Interviewer: The target is an acyl carrier protein from Streptomyces, with this sequence: MYEKVKSLLTDVFKVPEDQITPESTLEMLGLDSLAAVEFALALEKDFGVEVSDDEVVELERLDKIVDLVESRVRAA
The starting binder is a nanobody, numbered sequentially like the target: QVQLVESGGGLVQAGGSLRLSCAASGFTIAGTLNAWYRQAPGKEREWVAAIYGPRSRTKYADSVKGRFTISRDNAKNTVYLQMNSLKPEDTAVYYCYVFDLKYYWGQGTQVTVSA

Backbone model:
């Protein structure tokens, strides 16, 4: 799951791959305040699970967000 | 093909109001992220307002909260920005933006606010 989400960040959001770590936040990756909404929308479309921008902001870290997505994919 | 056409810009005195429109064609705006950005001369482009999701949630930049209102009319496939209490600092080219895994920009409409 982490590698798939990392690919989403590189392909859609154009984040350089070498800047992405499990501890990364969207702010650390240089993305603007609208990016949480964009990222949540992209996660929903790519993985078929509901993820809100509020949840992305609340979790902050990429590893936490990936864990949420993974748990919801398993529950579906 | 996707096209975004902005209209409604112009010259207005400080304290006045304008309503911008962004008519979309080639795709349906319902369920996407729609936003307005602006760029003043010599400054970086900045996000202003967004409307997104099937429930049309909204977010605003702090600089425009309480003065600007974003809305959309899904039947007309059009996004609006109502701008009230305009200030000279609001002078910029305003761009319509759509994100749906790809991003699309309009050509921009000039808003000029005179003192």
């Amino acid at each position: 799951m982490y590698e798939k989400v990392k690919s989403l960040l590189t392909d859609v959001f154009k984040v350089p791959e070498d800047q992405i770590t499990p501890e990364s936040t969207l702010e650390m990756l240089g993305l603007d305040s609208l990016a949480a909404v964009e990222f949540a929308l992209a996660l929903e479309k790519d993985f078929g699970v509901e993820v809100s921008d509020d949840e992305v902001v609340e979790l902050e870290r990429l590893d936490k967000i990936v864990d949420l997505v993974e748990s919801r994919v398993r529950a579906a | 093909q996707v096209q975004l056409v902005e209209s409604g810009g112009g010259l207005v005195q400080a304290g006045g109001s304008l309503r911008l429109s962004c008519a979309a064609s080639g795709f349906t705006i319902a369920g996407t992220l729609n936003a307005w950005y602006r760029q003043a001369p010599g400054k970086e482009r900045e996000w202003v307002a967004a409307i997104y999701g099937p429930r049309s949630r909204t977010k605003y930049a702090d600089s425009v909260k309480g003065r600007f209102t974003i809305s959309r009319d899904n039947a007309k496939n059009t996004v609006y920005l109502q701008m009230n209490s305009l200030k000279p600092e609001d002078t910029a080219v305003y761009y319509c933006y759509v994100f749906d895994l790809k991003y699309y920009w309009g050509q921009g409409t000039q808003v000029t606010v005179s003192a």
Every structure and every effect discussed here is computed, resting on how a structure prediction model scores the interface, and none is measured. The first mutant pairs two substitutions, Pro54→Lys in CDR2 and Tyr103→Arg in CDR3. How does it compare with the starting design?

Designer: It is a better predicted binder, so both substitutions are carried forward into the baseline. Neither original residue has a steady contact with the target. Lys54 still has none, but Arg103 forms a salt bridge with target Glu38 and its side chain hydrogen-bonds to the backbone of target Val12. A positive charge opposite Glu38 probably helps, though the two changes are not tested apart.

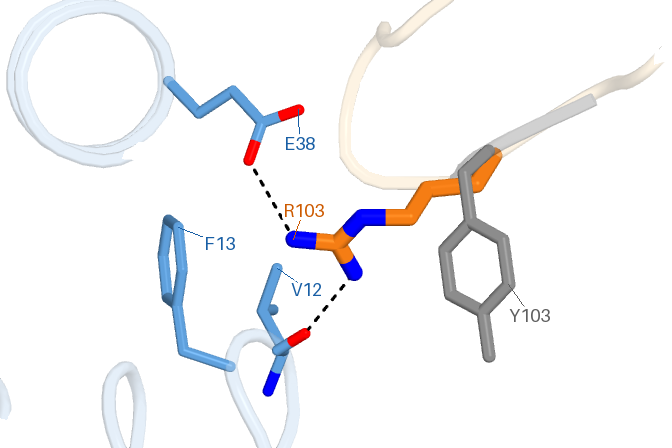
Tyr103→Arg near target residues Val12, Phe13 and Glu38, with the old side chain in gray, the new one in orange and the target in blue. In every panel, a dashed line is a polar contact in that particular model; the discussion ignores those that don't recur across predictions.

Interviewer: Next is a single substitution in CDR2, Tyr52→Asn. What happens?

Designer: Predicted binding hardly moves, and the baseline stays as it is. Tyr52 packs against target Val37 and Asp53 and hydrogen-bonds to Asp53. Asn52 keeps only the Val37 contact. Elsewhere, the binder's Gly31 backbone hydrogen-bonds to target Lys45, Leu33 reaches Glu38, and Arg55 forms a salt bridge with Glu50. Those gains may offset what is lost at Asp53.

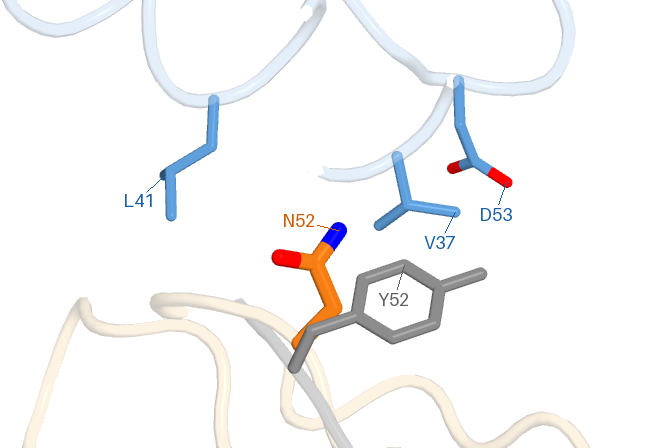
Tyr52→Asn beside target residues Val37, Leu41 and Asp53.

Interviewer: Then a mutant with Gly31→Ala in CDR1 and Phe99→Val in CDR3. Where does that one land?

Designer: It is predicted to bind much more weakly, and it is dropped. Phe99 lies against target Val12 and Glu38, while Val99 holds on to Glu38 alone. Gly31 makes only a slight contact with Leu41 and Lys45, which Ala31 loses. The binder's Leu101 also comes away from Ala42 and Lys45, and a new Leu33 contact with Glu38 does not make up for it. Valine is smaller than phenylalanine and has no ring, so it may cover too little here, but the pair leaves each share unknown.

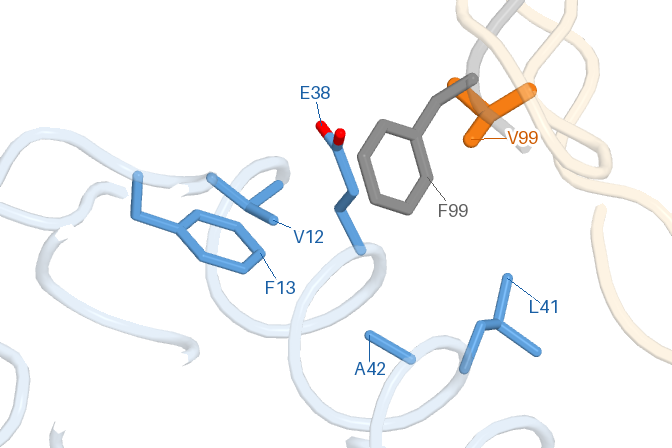
Phe99→Val with target residues Val12, Phe13, Glu38, Leu41 and Ala42.

Interviewer: CDR1 again, with Ala30→Ser and Gly31→Asp together. Does this pair matter?

Designer: Not noticeably; the modelled interaction is about as strong as before, and the baseline is kept. Ser30, like Ala30, has no steady contact. Asp31 does gain a salt bridge with target Lys45, along with a hydrogen bond from its own backbone to that lysine. The contacts alone would suggest a benefit. One possible reason for its absence is that the binder's Asp100 already pairs with Lys45.

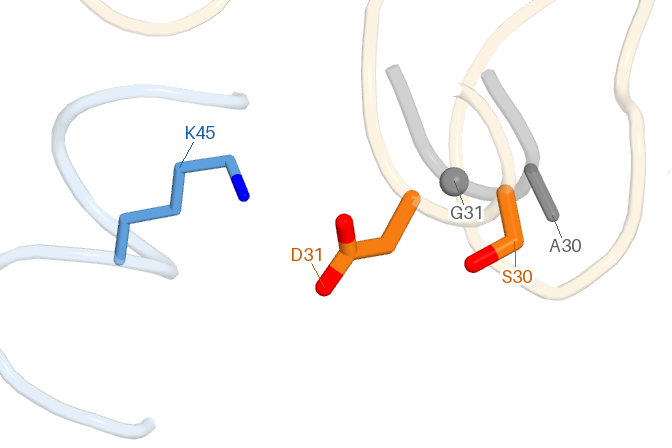
Gly31→Asp and Ala30→Ser, shown with target residue Lys45.

Interviewer: Back to position 52, this time with Tyr52→Lys. How does the charged version do?

Designer: It is a poorer predicted binder than the baseline, which therefore stands. Lys52 still packs on target Val37, and it trades the tyrosine's packing and hydrogen bond at Asp53 for a salt bridge. Meanwhile the binder's Arg57 loses its salt bridge with Asp54. New contacts from Leu33 to Glu38 and from Phe99 to Phe13 do not rescue it. The added positive charge may compete with Arg57 for the same acidic patch, a problem that neutral Asn52 would not cause.

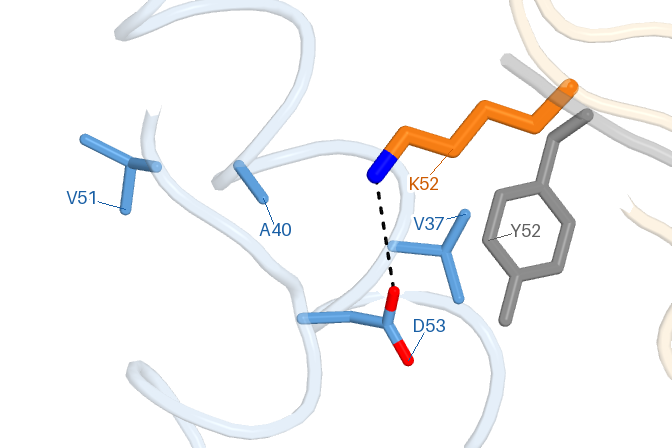
Tyr52→Lys and the target residues around it, Val37, Ala40, Val51 and Asp53.

Interviewer: What about Arg57→Asn, also in CDR2?

Designer: The prediction is essentially unchanged, and the substitution is not carried forward. Arg57 forms a salt bridge with target Asp54, and Asn57, which has no charge, makes no steady contact at all. Since losing that bridge has no visible effect, it probably contributes little in this baseline.

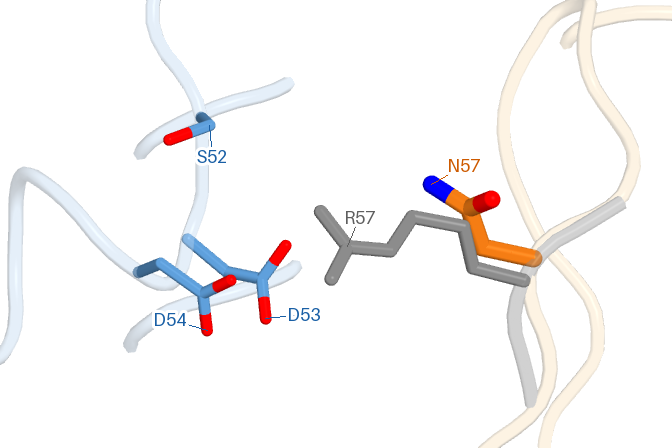
Arg57→Asn facing target residues Ser52, Asp53 and Asp54.

Interviewer: Now two CDR3 substitutions in one mutant, Tyr97→Leu and Asp100→Asn. What is the result?

Designer: Predicted binding is greatly diminished, and the baseline remains. Tyr97 hydrogen-bonds to target Glu38; Leu97 only grazes Glu38 and Leu34. Asn100 keeps a hydrogen bond to Lys45 but gives up the packing and salt bridge of Asp100. Arg103 also loses its hydrogen bond to the Val12 backbone. There are gains, with Leu33 on Glu38, Lys59 bridging to Asp54 and Phe99 on Phe13, but they are not enough. A likely factor is that leucine cannot hydrogen-bond to Glu38 through its side chain, though the effect belongs to the pair.

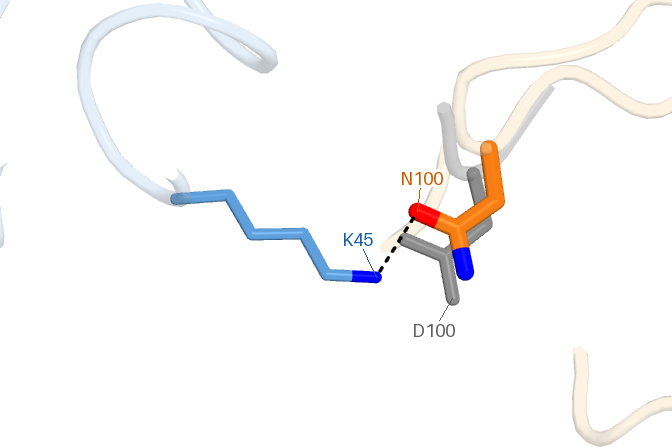
Asp100→Asn opposite target residue Lys45.

Interviewer: Position 100 comes up again, as Asp100→Ser, combined with Ala50→Ser in CDR2. Does serine fare any differently?

Designer: This mutant is predicted to destabilize the complex, and the baseline is retained. Ser50 touches target Leu34 as lightly as Ala50 does. Ser100 hydrogen-bonds to Lys45 but, being uncharged, cannot form the salt bridge that Asp100 makes, and the packing there goes too. The framework residue Tyr37 also loses its contact with Leu34. The missing negative charge is a plausible cause, but not an isolated one.

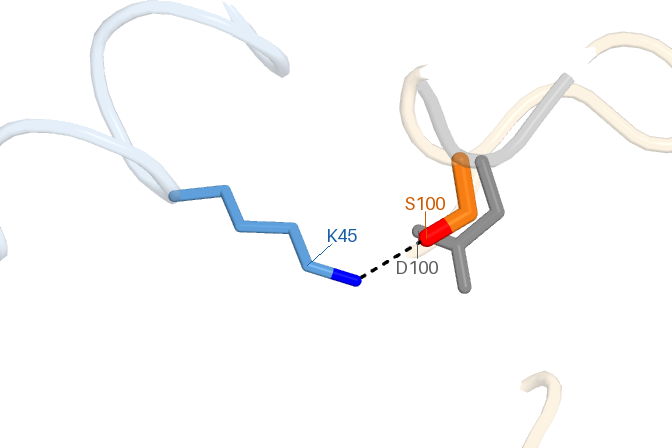
Asp100→Ser with target residue Lys45.

Interviewer: A single substitution follows, Lys59→Asn at the end of CDR2. What does it do?

Designer: The modelled interaction gets weaker, so Lys59 stays. It packs on target Val37 and forms a salt bridge with Asp53, whereas Asn59 merely brushes Asp53. Leu33 picks up a contact with Glu38, without restoring the balance. Here the change stands alone, and the likely reason is simple: asparagine has no positive charge to offer the aspartate.

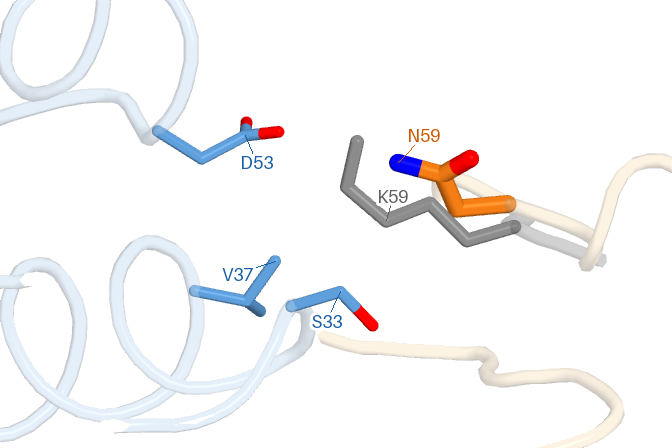
Lys59→Asn near target residues Ser33, Val37 and Asp53.

Interviewer: Then Tyr97→Val with Leu101→His, both in CDR3. How does that pair come out?

Designer: It is a far poorer predicted binder and goes no further. Val97 has no steady contact, so the hydrogen bond from Tyr97 to target Glu38 disappears. His101 still packs on Lys45 and adds Val12, but it leaves Ala42, which Leu101 covers. Arg103 again loses the Val12 backbone, while Leu33 gains Glu38. Valine's lack of a polar group at position 97 may be part of the problem; how much comes from His101 cannot be told.

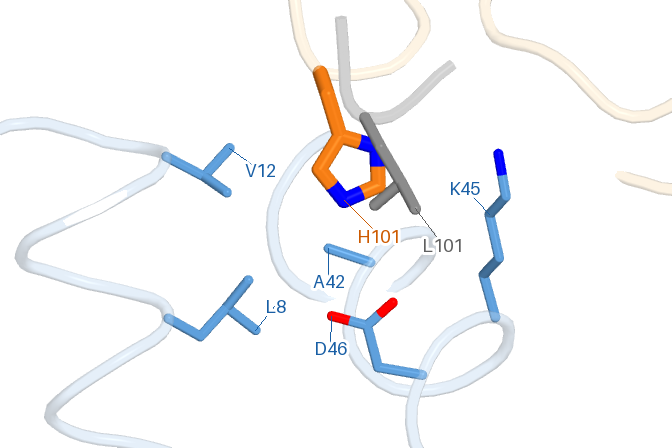
Leu101→His among target residues Leu8, Val12, Ala42, Lys45 and Asp46.

Interviewer: Two tryptophans come next, Thr32→Trp in CDR1 and Asp100→Trp in CDR3. Do large aromatic side chains suit these places?

Designer: Not as a pair: the mutant is predicted to bind more weakly, and the baseline holds. Trp32 packs on target Lys45, where Thr32 only skims Leu41. Trp100 has no steady contact, so the salt bridge and packing of Asp100 on Lys45 are gone. Trp47 gains a hydrogen bond to Ser33 and Ala50 settles on Leu34, but Leu101 loses Ala42 and Arg103 loses the Val12 backbone. Replacing an acid with a neutral side chain opposite Lys45 probably hurts, though Trp32 may contribute.

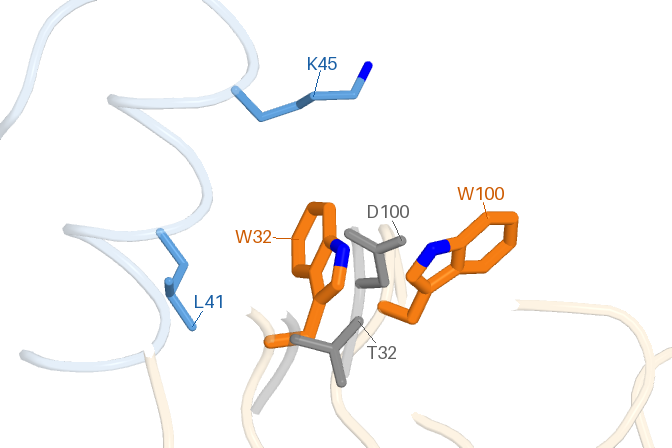
Thr32→Trp and Asp100→Trp with target residues Leu41 and Lys45.

Interviewer: Tyr97→Trp now stands by itself. Is one aromatic as good as another?

Designer: No, this substitution is predicted to diminish binding, and Tyr97 is kept. Trp97 packs on target Leu34 and Glu38 but lacks the hydrogen bond that Tyr97 makes to Glu38. Leu33 also gains a contact with Glu38. The extra packing apparently does not replace the polar contact.

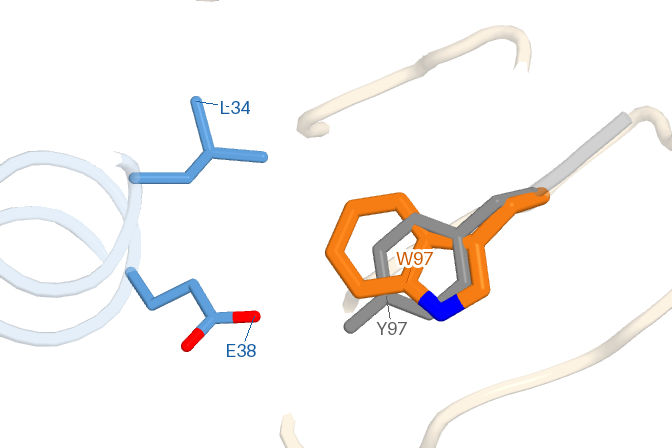
Tyr97→Trp against target residues Leu34 and Glu38.

Interviewer: The next mutant joins Thr58→Ile in CDR2 to Leu101→Tyr in CDR3. What do the predictions say?

Designer: They say it binds more tightly, and both substitutions enter the baseline. Position 58 has no steady contact before or after. Leu101 packs on target Ala42 and Lys45; Tyr101 keeps both, adds Leu8 and Asp46, and hydrogen-bonds to Asp46 and to the Ala42 backbone. Leu33 gains Glu38, and Tyr52 gains Leu41 and the Asp53 backbone, while Arg57 lets go of Asp54. Tyrosine's mix of ring and hydroxyl seems to suit this mixed surface, although Ile58 is not separated from it.

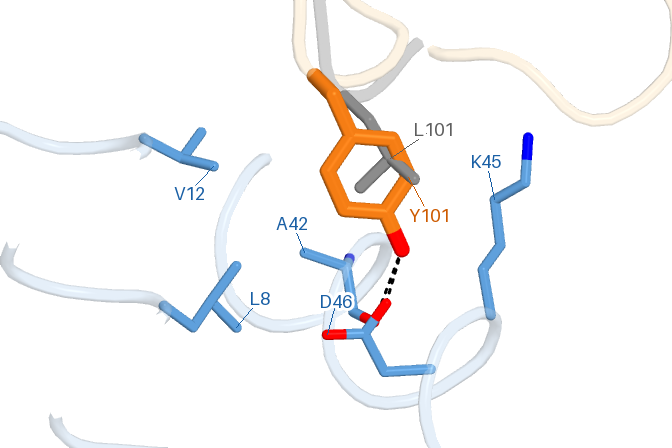
Leu101→Tyr with target residues Leu8, Val12, Ala42, Lys45 and Asp46.

Interviewer: With that baseline, Arg57→Pro is combined with Tyr101→Phe. What follows?

Designer: The complex is predicted to be strongly destabilized, and the baseline is unchanged. Arg57 now bridges to target Glu44 and Glu50 and packs on Ser52; Pro57 touches nothing steadily. Phe101 retains all of Tyr101's packing but neither hydrogen bond, as it has no hydroxyl. Tyr52 leaves Leu41, Arg55 no longer packs on Glu50, and Lys59 no longer packs on Asp53. Lost charge and lost polarity may both matter, and the pair does not say which matters more.

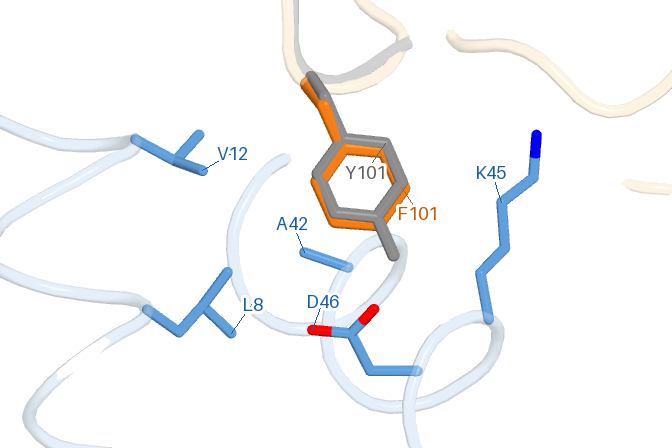
Tyr101→Phe beside target residues Leu8, Val12, Ala42, Lys45 and Asp46.

Interviewer: Leu33→Pro in CDR1 is then tried with Tyr97→Trp. How does the complex respond?

Designer: Very badly: it is predicted to bind far more weakly, and neither substitution is kept. In the baseline, Leu33 packs on target Leu34, Val37 and Glu38, while Tyr97 packs on Leu34 and hydrogen-bonds to Glu38. For the mutant, the model cannot place the binder reliably, so there are no new contacts to interpret. Proline's rigidity may disturb CDR1, but that remains a guess.

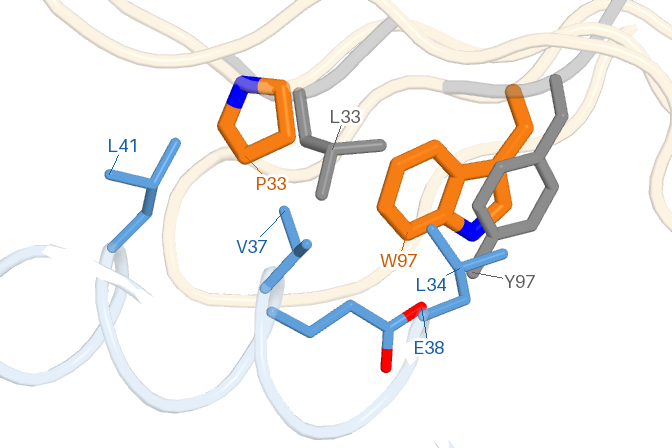
Leu33→Pro and Tyr97→Trp with target residues Leu34, Val37, Glu38 and Leu41.

Interviewer: Position 50 returns on its own, as Ala50→Val. What is the effect?

Designer: This substitution is predicted to boost binding, and Val50 joins the baseline. Ala50 barely reaches target Leu34, whereas Val50 packs on it. In exchange, Leu33 loses its own contact with Leu34 and Arg57 loses its bridge to Glu50. A larger hydrophobic side chain facing a leucine is the likely reason, and no other substitution clouds the comparison.

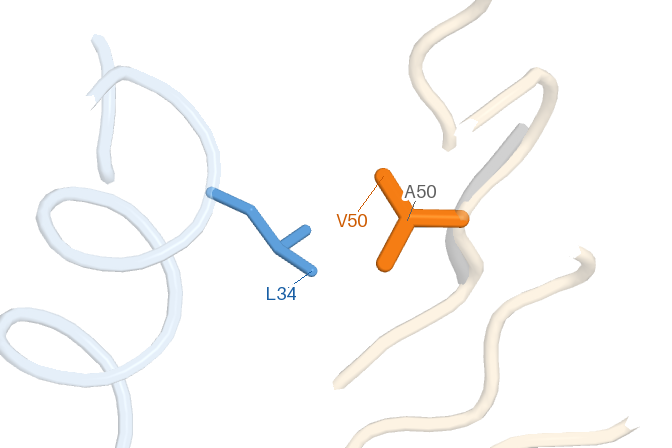
Ala50→Val facing target residue Leu34.

Interviewer: Two CDR2 substitutions follow, Tyr52→Lys and Arg55→Gly. Where does this leave the interface?

Designer: Much weaker, by prediction, so the baseline is kept. Tyr52 packs on target Val37, Leu41 and Asp53 and hydrogen-bonds to Asp53, including its backbone. Lys52 keeps Val37 and bridges to Glu44 instead. Gly55 has no side chain to replace Arg55's packing and salt bridge at Glu50. Arg57 shifts from Glu44 and Ser52 to Asp53, Leu33 regains Leu34, and Trp47 loses its hydrogen bond to Ser33. Losing the positive charge opposite Glu50 probably hurts, but Lys52 may share the blame.

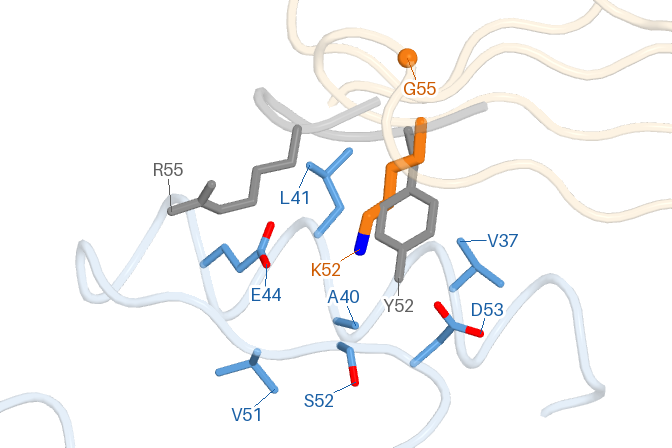
Tyr52→Lys and Arg55→Gly near target residues Val37, Ala40, Leu41, Glu44, Val51, Ser52 and Asp53.

Interviewer: Tyr97→Trp is tested alone once more, now beside Val50 and Tyr101. Does the new setting change the answer?

Designer: It does not; the mutant is again a poorer predicted binder, and Tyr97 remains. Both side chains pack on target Leu34. Trp97 also packs on Glu38 but loses the hydrogen bond to it, and a new Arg57 bridge to Glu50 does not compensate. The same inference fits: Glu38 favors a polar partner here over more ring surface.

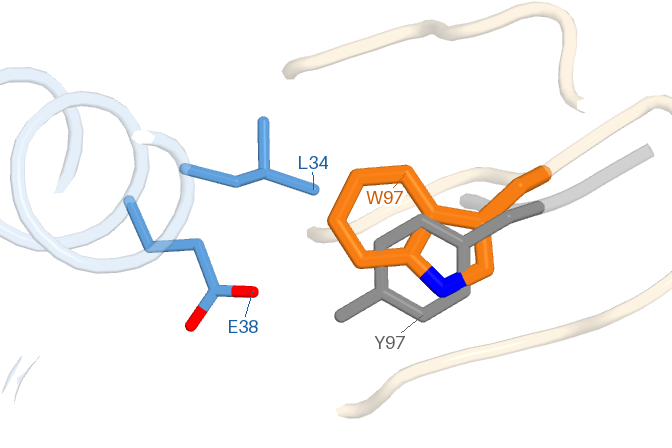
Tyr97→Trp in the later baseline, with target residues Leu34 and Glu38.

Interviewer: And Tyr101→Leu together with Arg103→Tyr, which puts the starting side chains back at both positions?

Designer: The modelled interaction becomes far weaker, and the baseline stands. Leu101 holds only target Ala42, without the wider packing and hydrogen bonds of Tyr101. Tyr103 has no steady contact, so the salt bridge to Glu38 and the hydrogen bond to the Val12 backbone vanish. Tyr52 also loses Leu41, and Arg57 exchanges Glu44 for Glu50. Phe99 gains Phe13 and Asp100 packs on Lys45, to little avail. Losing Arg103's charge likely contributes, but the two positions change together.

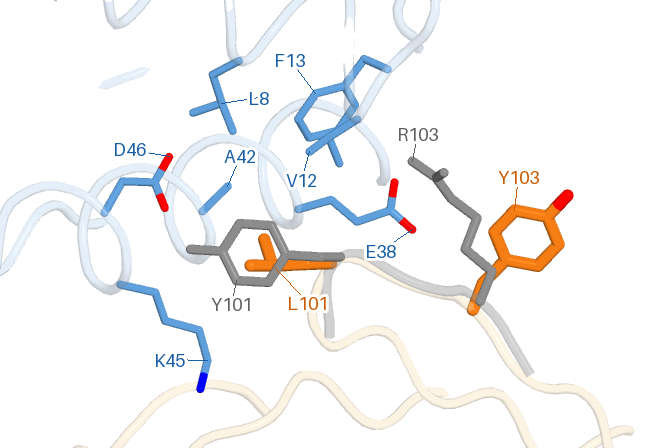
Tyr101→Leu and Arg103→Tyr with target residues Leu8, Val12, Phe13, Glu38, Ala42, Lys45 and Asp46.

Interviewer: Which design stands at the end?

Designer: The last baseline, which carries Val50, Lys54, Ile58, Tyr101 and Arg103 and is predicted to bind much more tightly than the starting nanobody. Its sequence is: QVQLVESGGGLVQAGGSLRLSCAASGFTIAGTLNAWYRQAPGKEREWVAVIYGKRSRIKYADSVKGRFTISRDNAKNTVYLQMNSLKPEDTAVYYCYVFDYKRYWGQGTQVTVSA

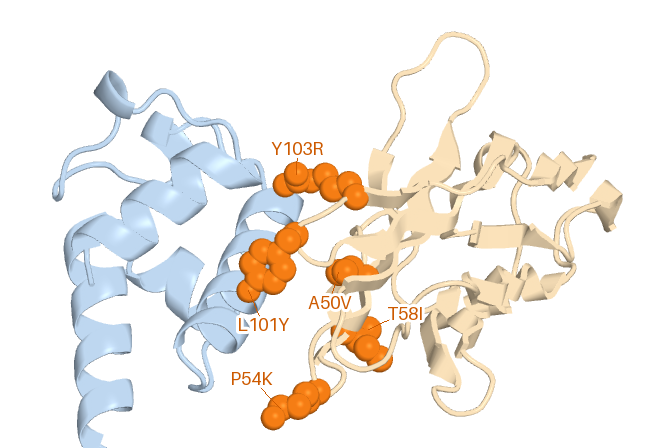
The whole final complex, with the target in pale blue, the binder in pale orange and the side chains that differ from the start as orange spheres.

Interviewer: So what does this target want from a binder?

Designer: The predictions favor a binder that matches its charges around a small hydrophobic center. At that center, target Leu34 favors Val50 over alanine, the clearest single gain. Leu33 and Phe99 also cover this face; proline at 33 and valine at 99 both appear in much weaker mutants, though never alone.

Target Glu38 favors Tyr97, which can pack and hydrogen-bond. Tryptophan is worse there in two separate tests, and leucine and valine appear only in poor pairs. Arg103 adds a positive charge to the same glutamate, arriving in a better pair and leaving in a much worse one.

Target Lys45 favors an acid at position 100: asparagine, serine and tryptophan all come with weaker predictions, each alongside another change. A second acid at position 31 brings no gain. Tyr101 seems best when it has both ring and hydroxyl, but its evidence also comes from pairs.

The acidic stretch from Glu44 to Asp54 favors positive side chains, most clearly Lys59. Arg55 probably helps too. Arg57 tolerates asparagine in the earlier baseline, while proline there is tested only in a poor pair. More charge is not always better, since Lys52 is worse than Tyr52, although Asn52 is about equal. Lys54 and Ile58 touch nothing steadily, so their value remains open.

What to avoid, then, is trimming the side chains that cover the center, removing the charges that face Lys45 and Asp53, or trading Tyr97's hydrogen bond for bulk.